Researcher: The target is an IS110 family transposase from Bacillota, possibly just one domain of it. The site spans a helix and neighbouring strands and loops, and the binder is a nanobody.

The target sequence is MKSILSVGMDVHKNSFSLCAYDGYTGEIVSESTFASDVKLVIKFIETLKSRYENDVEIKCGYEAGCLGYSLYKSLTARGVDCIILAPTTMQVSAKIRW

The starting nanobody is EVQLVESGGGLVQPGGSLRLSCTASGMTFRYNPSGWYRQAPGNQRELAATIRPTGRTNYADSVKGRFTISRDKNTVYLQMNSLKPEDTAVYYCHLNALDRYFNEVDYWGQGTQVTVSS

Backbone model:
């Protein structure tokens, strides 16, 4: 069965905090905080793909906000499977359910 | 910080079995490439068994069919059956993790001695 990773993103003006969860167990696989740069988000995702030998499906999500819509467009343009979440969805233990 | 602690080594007769364990603090084995390497006196450290996040395993030809690697969240195991004197070595737990900048970092345990002798 193909591995699935859910990546939750906490988006701030000057920093992004990302956490990848295993889609079956809900356990944390990887987490990092870095500058608010889309290229670093791509590096995070591509690094995970490489470690899973490209045998993984990755889905990203973050809570909508004023700055969040531009990030969605940038990620989607780069081929990232991303959704914008309602605020109440983000309250569930940082685990992301799609 | 990440620390790897091996256990389960010891003295065993030929044909016997041992189960090695390696527990990680501060990191998980399930989602990071990991494995067991061994070094006999006078030799270079060599791969014995590895397991990847996908669950794919790889074994040295000299141990295939006798050794089985497995893991749970924070522990990796090596079941060693049908042990031979040639398996005598220090066995090292290995974990390939990512740092906060997404660079790969290799962690090693201090080693556990396995001695197979009559």
């Amino acid at each position: 069965m193909k591995s699935i990773l859910s990546v939750g993103m906490d988006v701030h003006k000057n920093s992004f905090s990302l956490c990848a969860y295993d889609g079956y167990t809900g356990e944390i696989v990887s987490e990092s905080t870095f500058a608010s740069d889309v290229k670093l988000v791509i590096k995070f995702i591509e690094t995970l793909k490489s470690r899973y030998e490209n045998d993984v499906e990755i889905k990203c999500g973050y809570e909508a906000g004023c700055l969040g819509y531009s990030l969605y467009k940038s990620l989607t343009a780069r081929g990232v499977d991303c959704i914008i979440l309602a605020p109440t969805t983000m309250q569930v233990s940082a685990k992301i359910r799609w | 910080e990440v620390q790897l602690v091996e256990s389960g080594g010891g003295l065993v007769q030929p044909g016997g079995s041992l189960r090695l364990s390696c527990t990680a603090s501060g990191m998980t084995f399930r989602y990071n490439p990991s494995g067991w390497y061994r070094q006999a006196p006078g030799n270079q450290r060599e791969l014995a068994a590895t397991i990847r996040p996908t669950g794919r395993t790889n074994y040295a030809d000299s141990v295939k069919g006798r050794f089985t690697i497995s893991r749970d969240k924070n522990t990796v195991y090596l079941q060693m059956n049908s042990l031979k004197p040639e398996d005598t070595a220090v066995y090292y737990c290995h974990l390939n993790a990512l740092d906060r900048y997404f660079n790969e970092v290799d962690y090693w345990g201090q080693g556990t001695q396995v001695t197979v002798s009559s």

How do they meet?

Modeller: Numbering sequentially along each chain, the nanobody's CDR1 reaches target Glu27, Val29 and Arg51. CDR2 meets Arg51 through Asp55, where the helix gives way to a loop, and CDR3 lies along the helix and the strand carrying Ser32 and Phe34. All structures and effects on binding here are computed predictions, not measurements.

Researcher: Each round makes one nanobody mutation in the running best. What does Y101K do, in CDR3?

Modeller: It ranks about level with the start. Tyr101 hydrogen-bonds to target Lys43 through its own backbone, and lysine keeps that bond, so the ring seems dispensable. The binder's Phe102 loses touch with target Thr47. The start remains the running best.

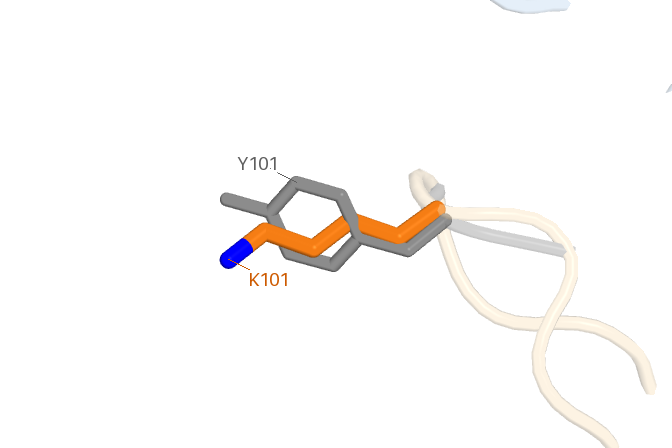
Y101K, with no target residue near enough to draw; close-ups show the old side chain in gray, the new in orange and target residues in blue. Here and below, any dashes link polar atoms that lie close in one sampled model; the text follows the consensus of the predictions, so the two can differ.

Researcher: And T54H, in CDR2?

Modeller: That ranks better and becomes the running best. Threonine rests against target Tyr52 and hydrogen-bonds to Glu53. Histidine keeps both, adds a hydrogen bond to Tyr52's backbone, and lies against Glu53 and Asp55. A larger polar ring plausibly covers more of this acidic loop.

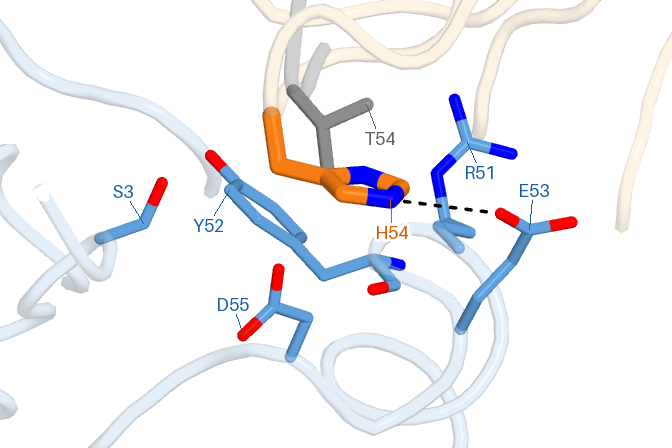
T54H with target Tyr52, Glu53 and Asp55.

Researcher: What about N96Y, in CDR3?

Modeller: It ranks far worse. Asn96 hydrogen-bonds to target Arg51 through both backbone and side chain. With tyrosine, the complex cannot be modelled reliably, so its contacts are unknown. The bulky ring may not fit where the small amide holds the arginine.

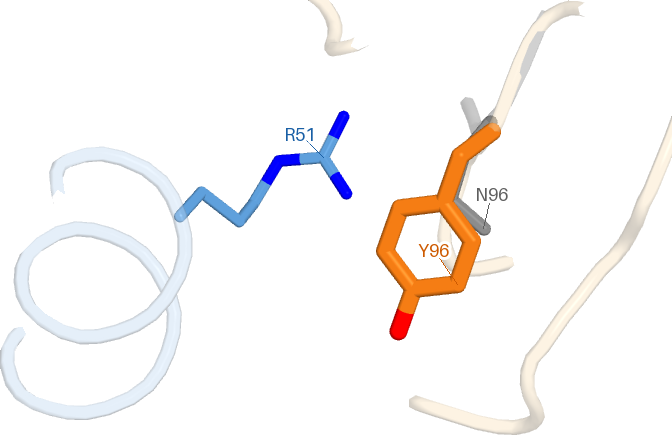
N96Y laid onto the earlier design's pose, beside target Arg51.

Researcher: How does R56E fare, in CDR2?

Modeller: Far worse than the running best. Arg56 forms a salt bridge with target Glu53, while the glutamate variant has no dependable predicted placement. A negative charge facing Glu53 and Asp55 probably replaces attraction with repulsion.

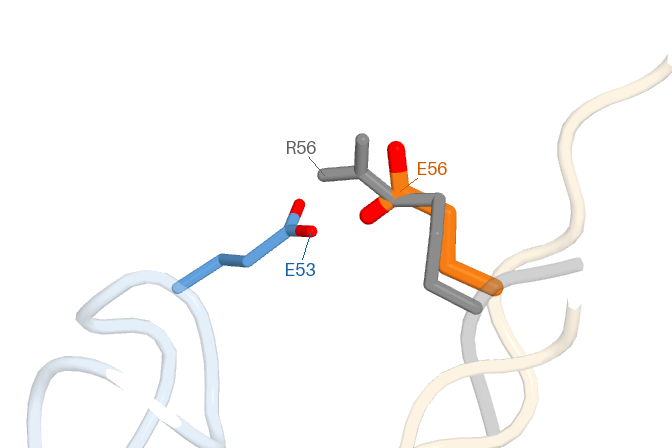
R56E with target Glu53.

Researcher: What happens with Y101P, in CDR3?

Modeller: The design ranks worse. Tyr101 has no consistent target contact in the running best, and proline only grazes target Ser32. However, the binder's Arg100 loses its backbone hydrogen bond to Ser32, and Phe102 leaves that serine too. Since lysine is tolerated here, proline's backbone restriction is the likely trouble.

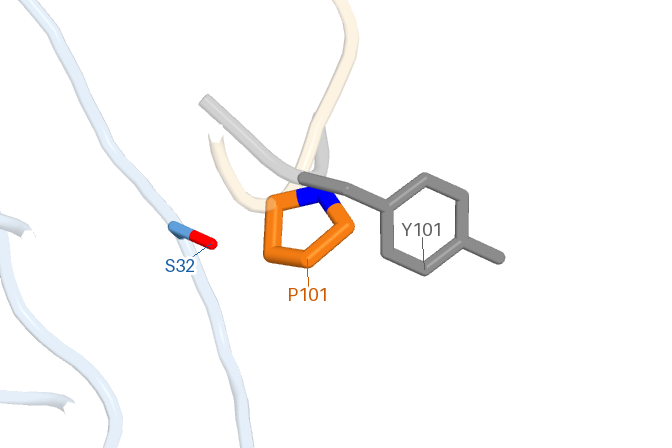
Y101P with target Ser32.

Researcher: And N103E, further along that loop?

Modeller: The ranking is essentially unchanged, so Asn103 stays. Asparagine just brushes target Lys43, whereas glutamate forms a salt bridge with it. An exposed charge pair may gain little over each partner's contact with water.

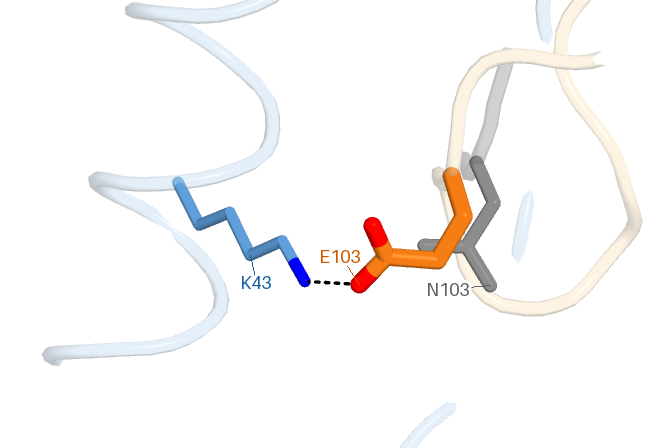
N103E with target Lys43.

Researcher: What does R56Q do, in CDR2?

Modeller: It ranks worse, though less severely than R56E. The salt bridge to target Glu53 shrinks to a glancing contact. Positive outranks neutral, which outranks negative, suggesting that charge is what matters here.

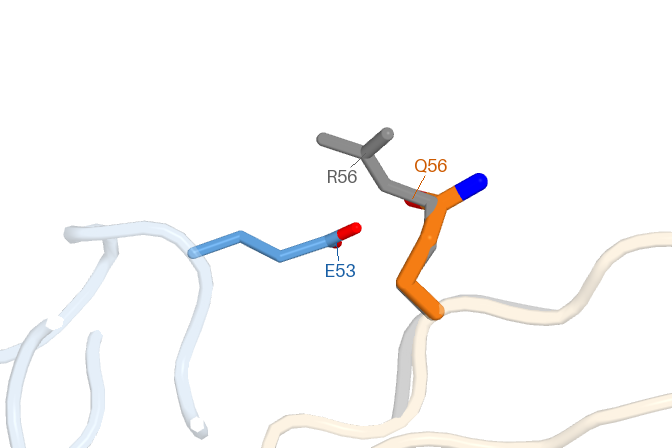
R56Q with target Glu53.

Researcher: How about P33E, in CDR1?

Modeller: This one ranks far worse. Pro33 sits against target Arg51, which glutamate hardly reaches despite its opposite charge. The binder's Arg56 settles against target Glu53, but Phe102 loses target Phe34. Proline probably provides a fit and loop shape that a flexible acid cannot.

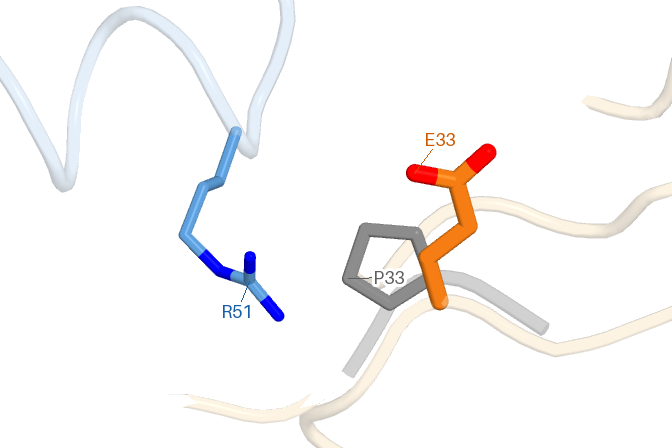
P33E with target Arg51.

Researcher: And F102I, in CDR3?

Modeller: It ranks better, giving a new running best that also carries His54. Phenylalanine contacts target Ser32, Phe34, Lys43 and Phe44. Isoleucine gives up Ser32, keeps the others and picks up Thr47. The smaller, branched side chain seems to suit the largely hydrophobic patch between strand and helix.

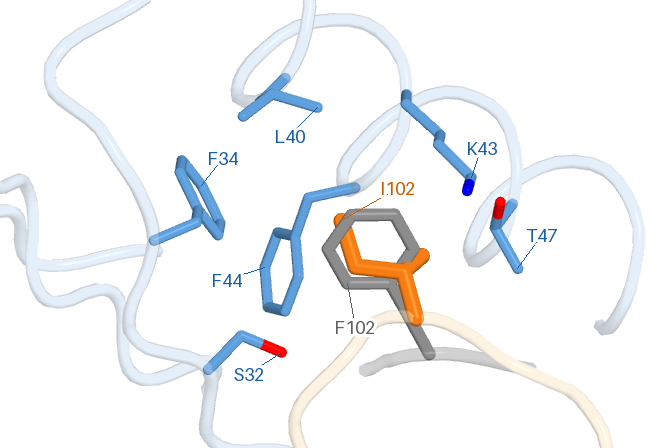
F102I with target Ser32, Phe34, Leu40, Lys43, Phe44 and Thr47.

Researcher: What comes of R52S, in CDR2?

Modeller: A worse ranking. Arg52 hydrogen-bonds to the backbone of target Arg51 and lies along Glu53, forming a salt bridge. Serine only skims Glu53, presumably lacking both reach and charge. The binder's His54 also shifts its hydrogen bond from target Glu53 to Asp55, and framework Lys73 loses a salt bridge to target Glu27.

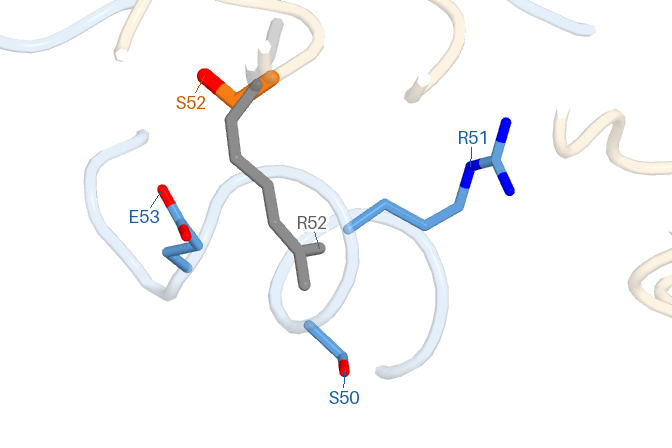
R52S with target Ser50, Arg51 and Glu53.

Researcher: How does Y101K do in CDR3 with Ile102 beside it?

Modeller: Again it ranks about the same, and it is not kept. Tyrosine and lysine both make only faint contact with target Lys43. The binder's Arg100 loses its backbone bond to target Ser32 at no evident cost, so that loss alone probably doesn't explain the proline result.

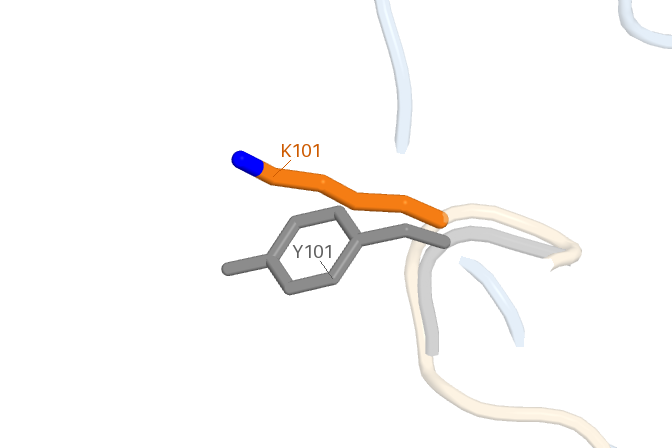
Y101K, with no target residue close enough to show.

Researcher: And D99L, in the same loop?

Modeller: It ties with the running best, so Asp99 stays. Aspartate grazes target Glu31 and Ser32, and leucine finds no lasting partner. The binder's Tyr101 gains hydrogen bonds to target Ser32 and Leu40 and contact with Phe34. Meanwhile Arg100 loses its bond to Ser32, and Ile102 leaves Phe34 and Phe44. These changes may cancel out.

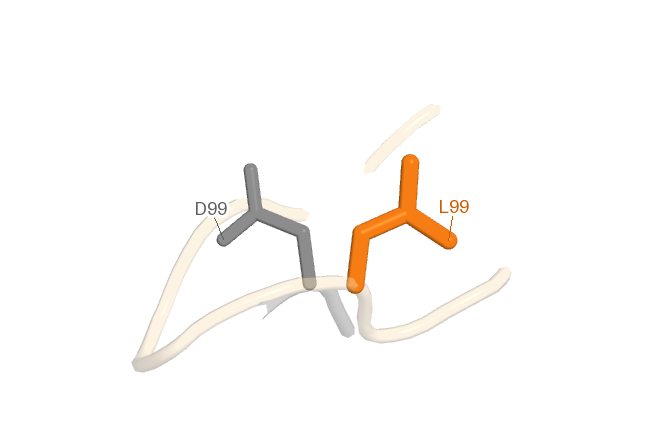
D99L, with no target residue within drawing range.

Researcher: What about L98Q, next door in CDR3?

Modeller: That ranks far worse. Leu98 nestles against target Thr47 and Arg51, while glutamine keeps only Thr47. The binder's Ile102 also loses Thr47, although Arg52 gains a hydrogen bond to target Ser50's backbone. This helix face appears to need a nonpolar partner, which can lie along the carbon stem of Arg51.

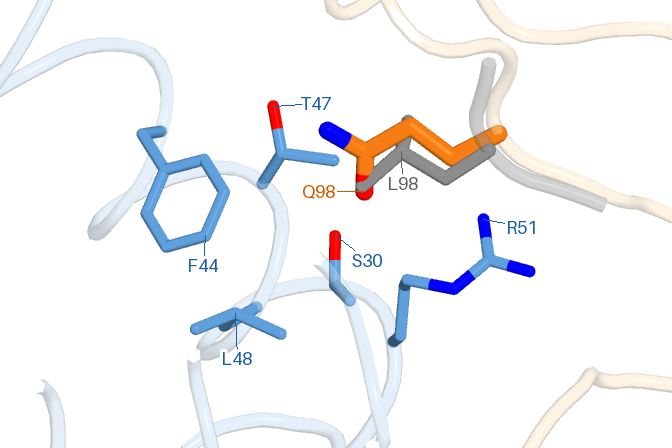
L98Q with target Phe44, Thr47, Leu48 and Arg51.

Researcher: And D99N, also in CDR3?

Modeller: There is no real change in rank, and it is set aside. Asparagine retains only the light touch on target Glu31, and the binder's Ile102 slips off target Thr47. With acid, amide and leucine ranking alike, position 99 seems to contribute little.

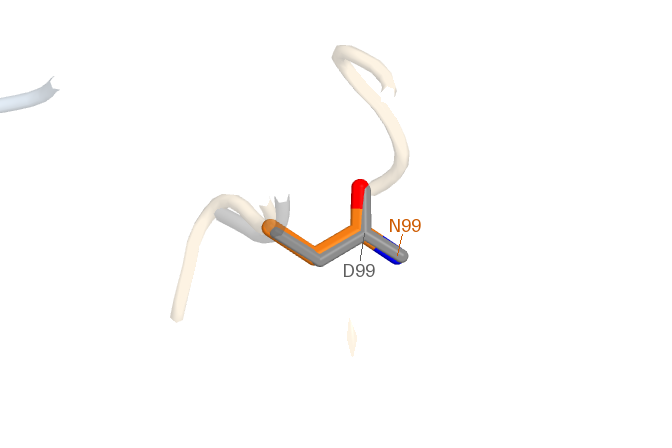
D99N, with no target residue near enough to appear.

Researcher: What does A97W do, in CDR3?

Modeller: It ranks better and joins His54 and Ile102 in the running best. Tryptophan, like alanine, scarcely meets target Arg51, so its own contacts don't explain the gain. But the binder's Leu98 now reaches target Leu48, and Arg100 gains hydrogen bonds to target Thr33, including a backbone-to-backbone one. The large ring may help by shaping the loop.

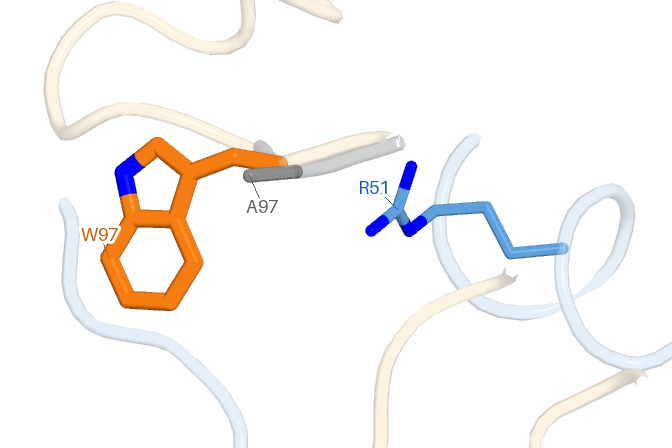
A97W with target Arg51.

Researcher: What if H54T restores the threonine in CDR2?

Modeller: The two rank about equally, and histidine stays. Threonine keeps the contact with target Tyr52 and the hydrogen bond to Glu53, but gives up the bond to Tyr52's backbone and the close fit against Glu53 and Asp55. The binder's Arg100 also drops a bond to target Thr33. Histidine's earlier advantage does not show here, perhaps because CDR3 has changed.

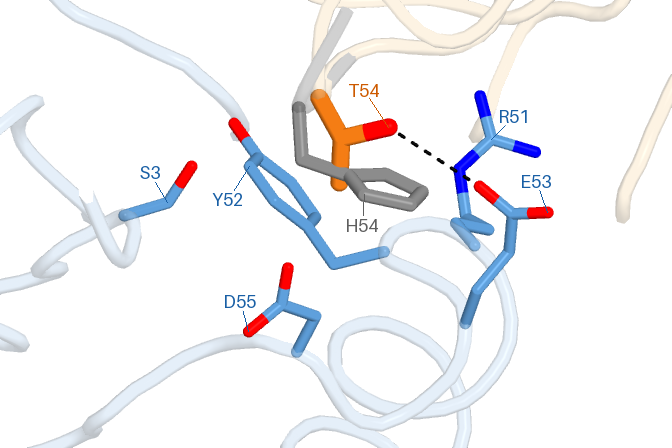
H54T with target Tyr52, Glu53 and Asp55.

Researcher: And I102F, restoring phenylalanine in CDR3?

Modeller: It ranks far worse. Both residues contact target Phe34, Leu40, Lys43 and Phe44, but phenylalanine trades Thr47 for Ser32. The binder's Leu98 loses target Leu48, and Arg100 loses its bonds to target Thr33. Those are the very contacts that arrive with Trp97, so the ring may be too bulky for that loop arrangement.

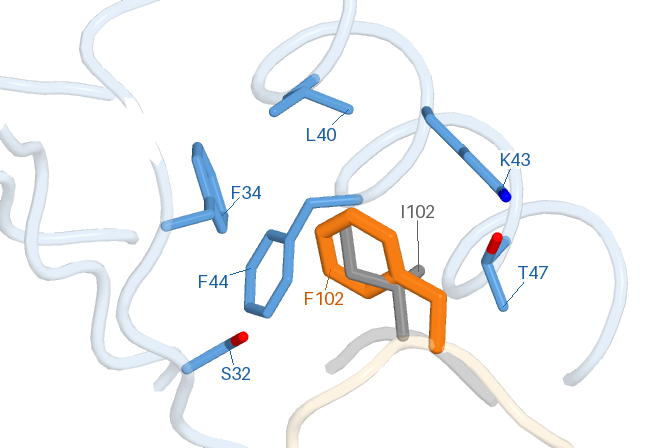
I102F with target Ser32, Phe34, Leu40, Lys43, Phe44 and Thr47.

Researcher: How does P33G fare, in CDR1?

Modeller: Far worse than the running best. Proline's snug contact with target Arg51 all but vanishes with glycine, and nothing else changes among the contacts. Glutamate also does badly here, which points to the proline ring itself, for its surface, its rigidity or both.

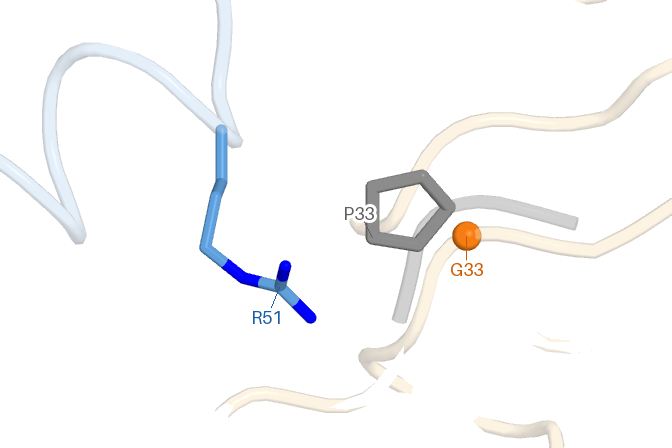
P33G with target Arg51.

Researcher: And E104D, in CDR3?

Modeller: It ranks worse. Glu104 forms a salt bridge with target Arg51 while lying against that residue and Thr47. Aspartate keeps the bridge but loses the close fit, and the binder's Leu98 loses target Leu48. With charge unchanged, glutamate's extra length probably makes the difference.

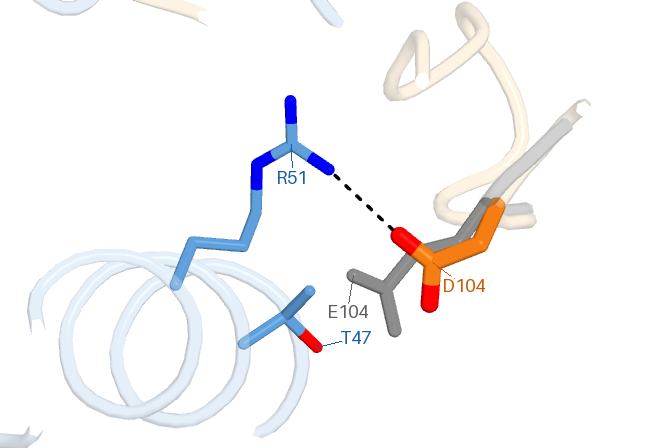
E104D with target Thr47 and Arg51.

Researcher: Which design is best overall?

Modeller: The one carrying T54H, A97W and F102I. It ranks far better than the start, and its interface is predicted with confidence.

Its sequence is EVQLVESGGGLVQPGGSLRLSCTASGMTFRYNPSGWYRQAPGNQRELAATIRPHGRTNYADSVKGRFTISRDKNTVYLQMNSLKPEDTAVYYCHLNWLDRYINEVDYWGQGTQVTVSS

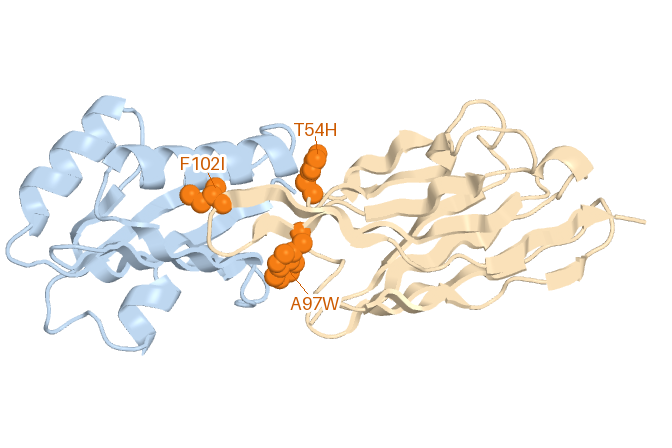
The whole final complex, with the target pale blue, the binder pale orange and side chains that differ from the start as orange spheres.

Researcher: So what does this target want from a binder?

Modeller: The predictions favor a close-fitting cradle for target Arg51, made of a compact Pro33, a small hydrogen-bonding Asn96, a nonpolar Leu98 and a long acidic Glu104. Every replacement tried at those positions ranks worse, often far worse.

Facing target Glu53, they favor long, positive side chains at binder positions 52 and 56, with either histidine or threonine at 54 in the final design. The patch around target Phe34, Phe44 and Thr47 prefers branched isoleucine to phenylalanine at 102, and tryptophan at 97 appears to help indirectly. Binder Arg30, Tyr31 and Lys73 hold target Glu27, and Asn32 bonds to Arg51, but these go untested.

Binder positions 99, 101 and 103 tolerate some change without reward, even when a new salt bridge forms. The predictions argue against proline at 101, a bulky ring at 96, a polar residue at 98, a shorter acid at 104, replacing Pro33, and removing or reversing the positive charge facing the target's acidic loop.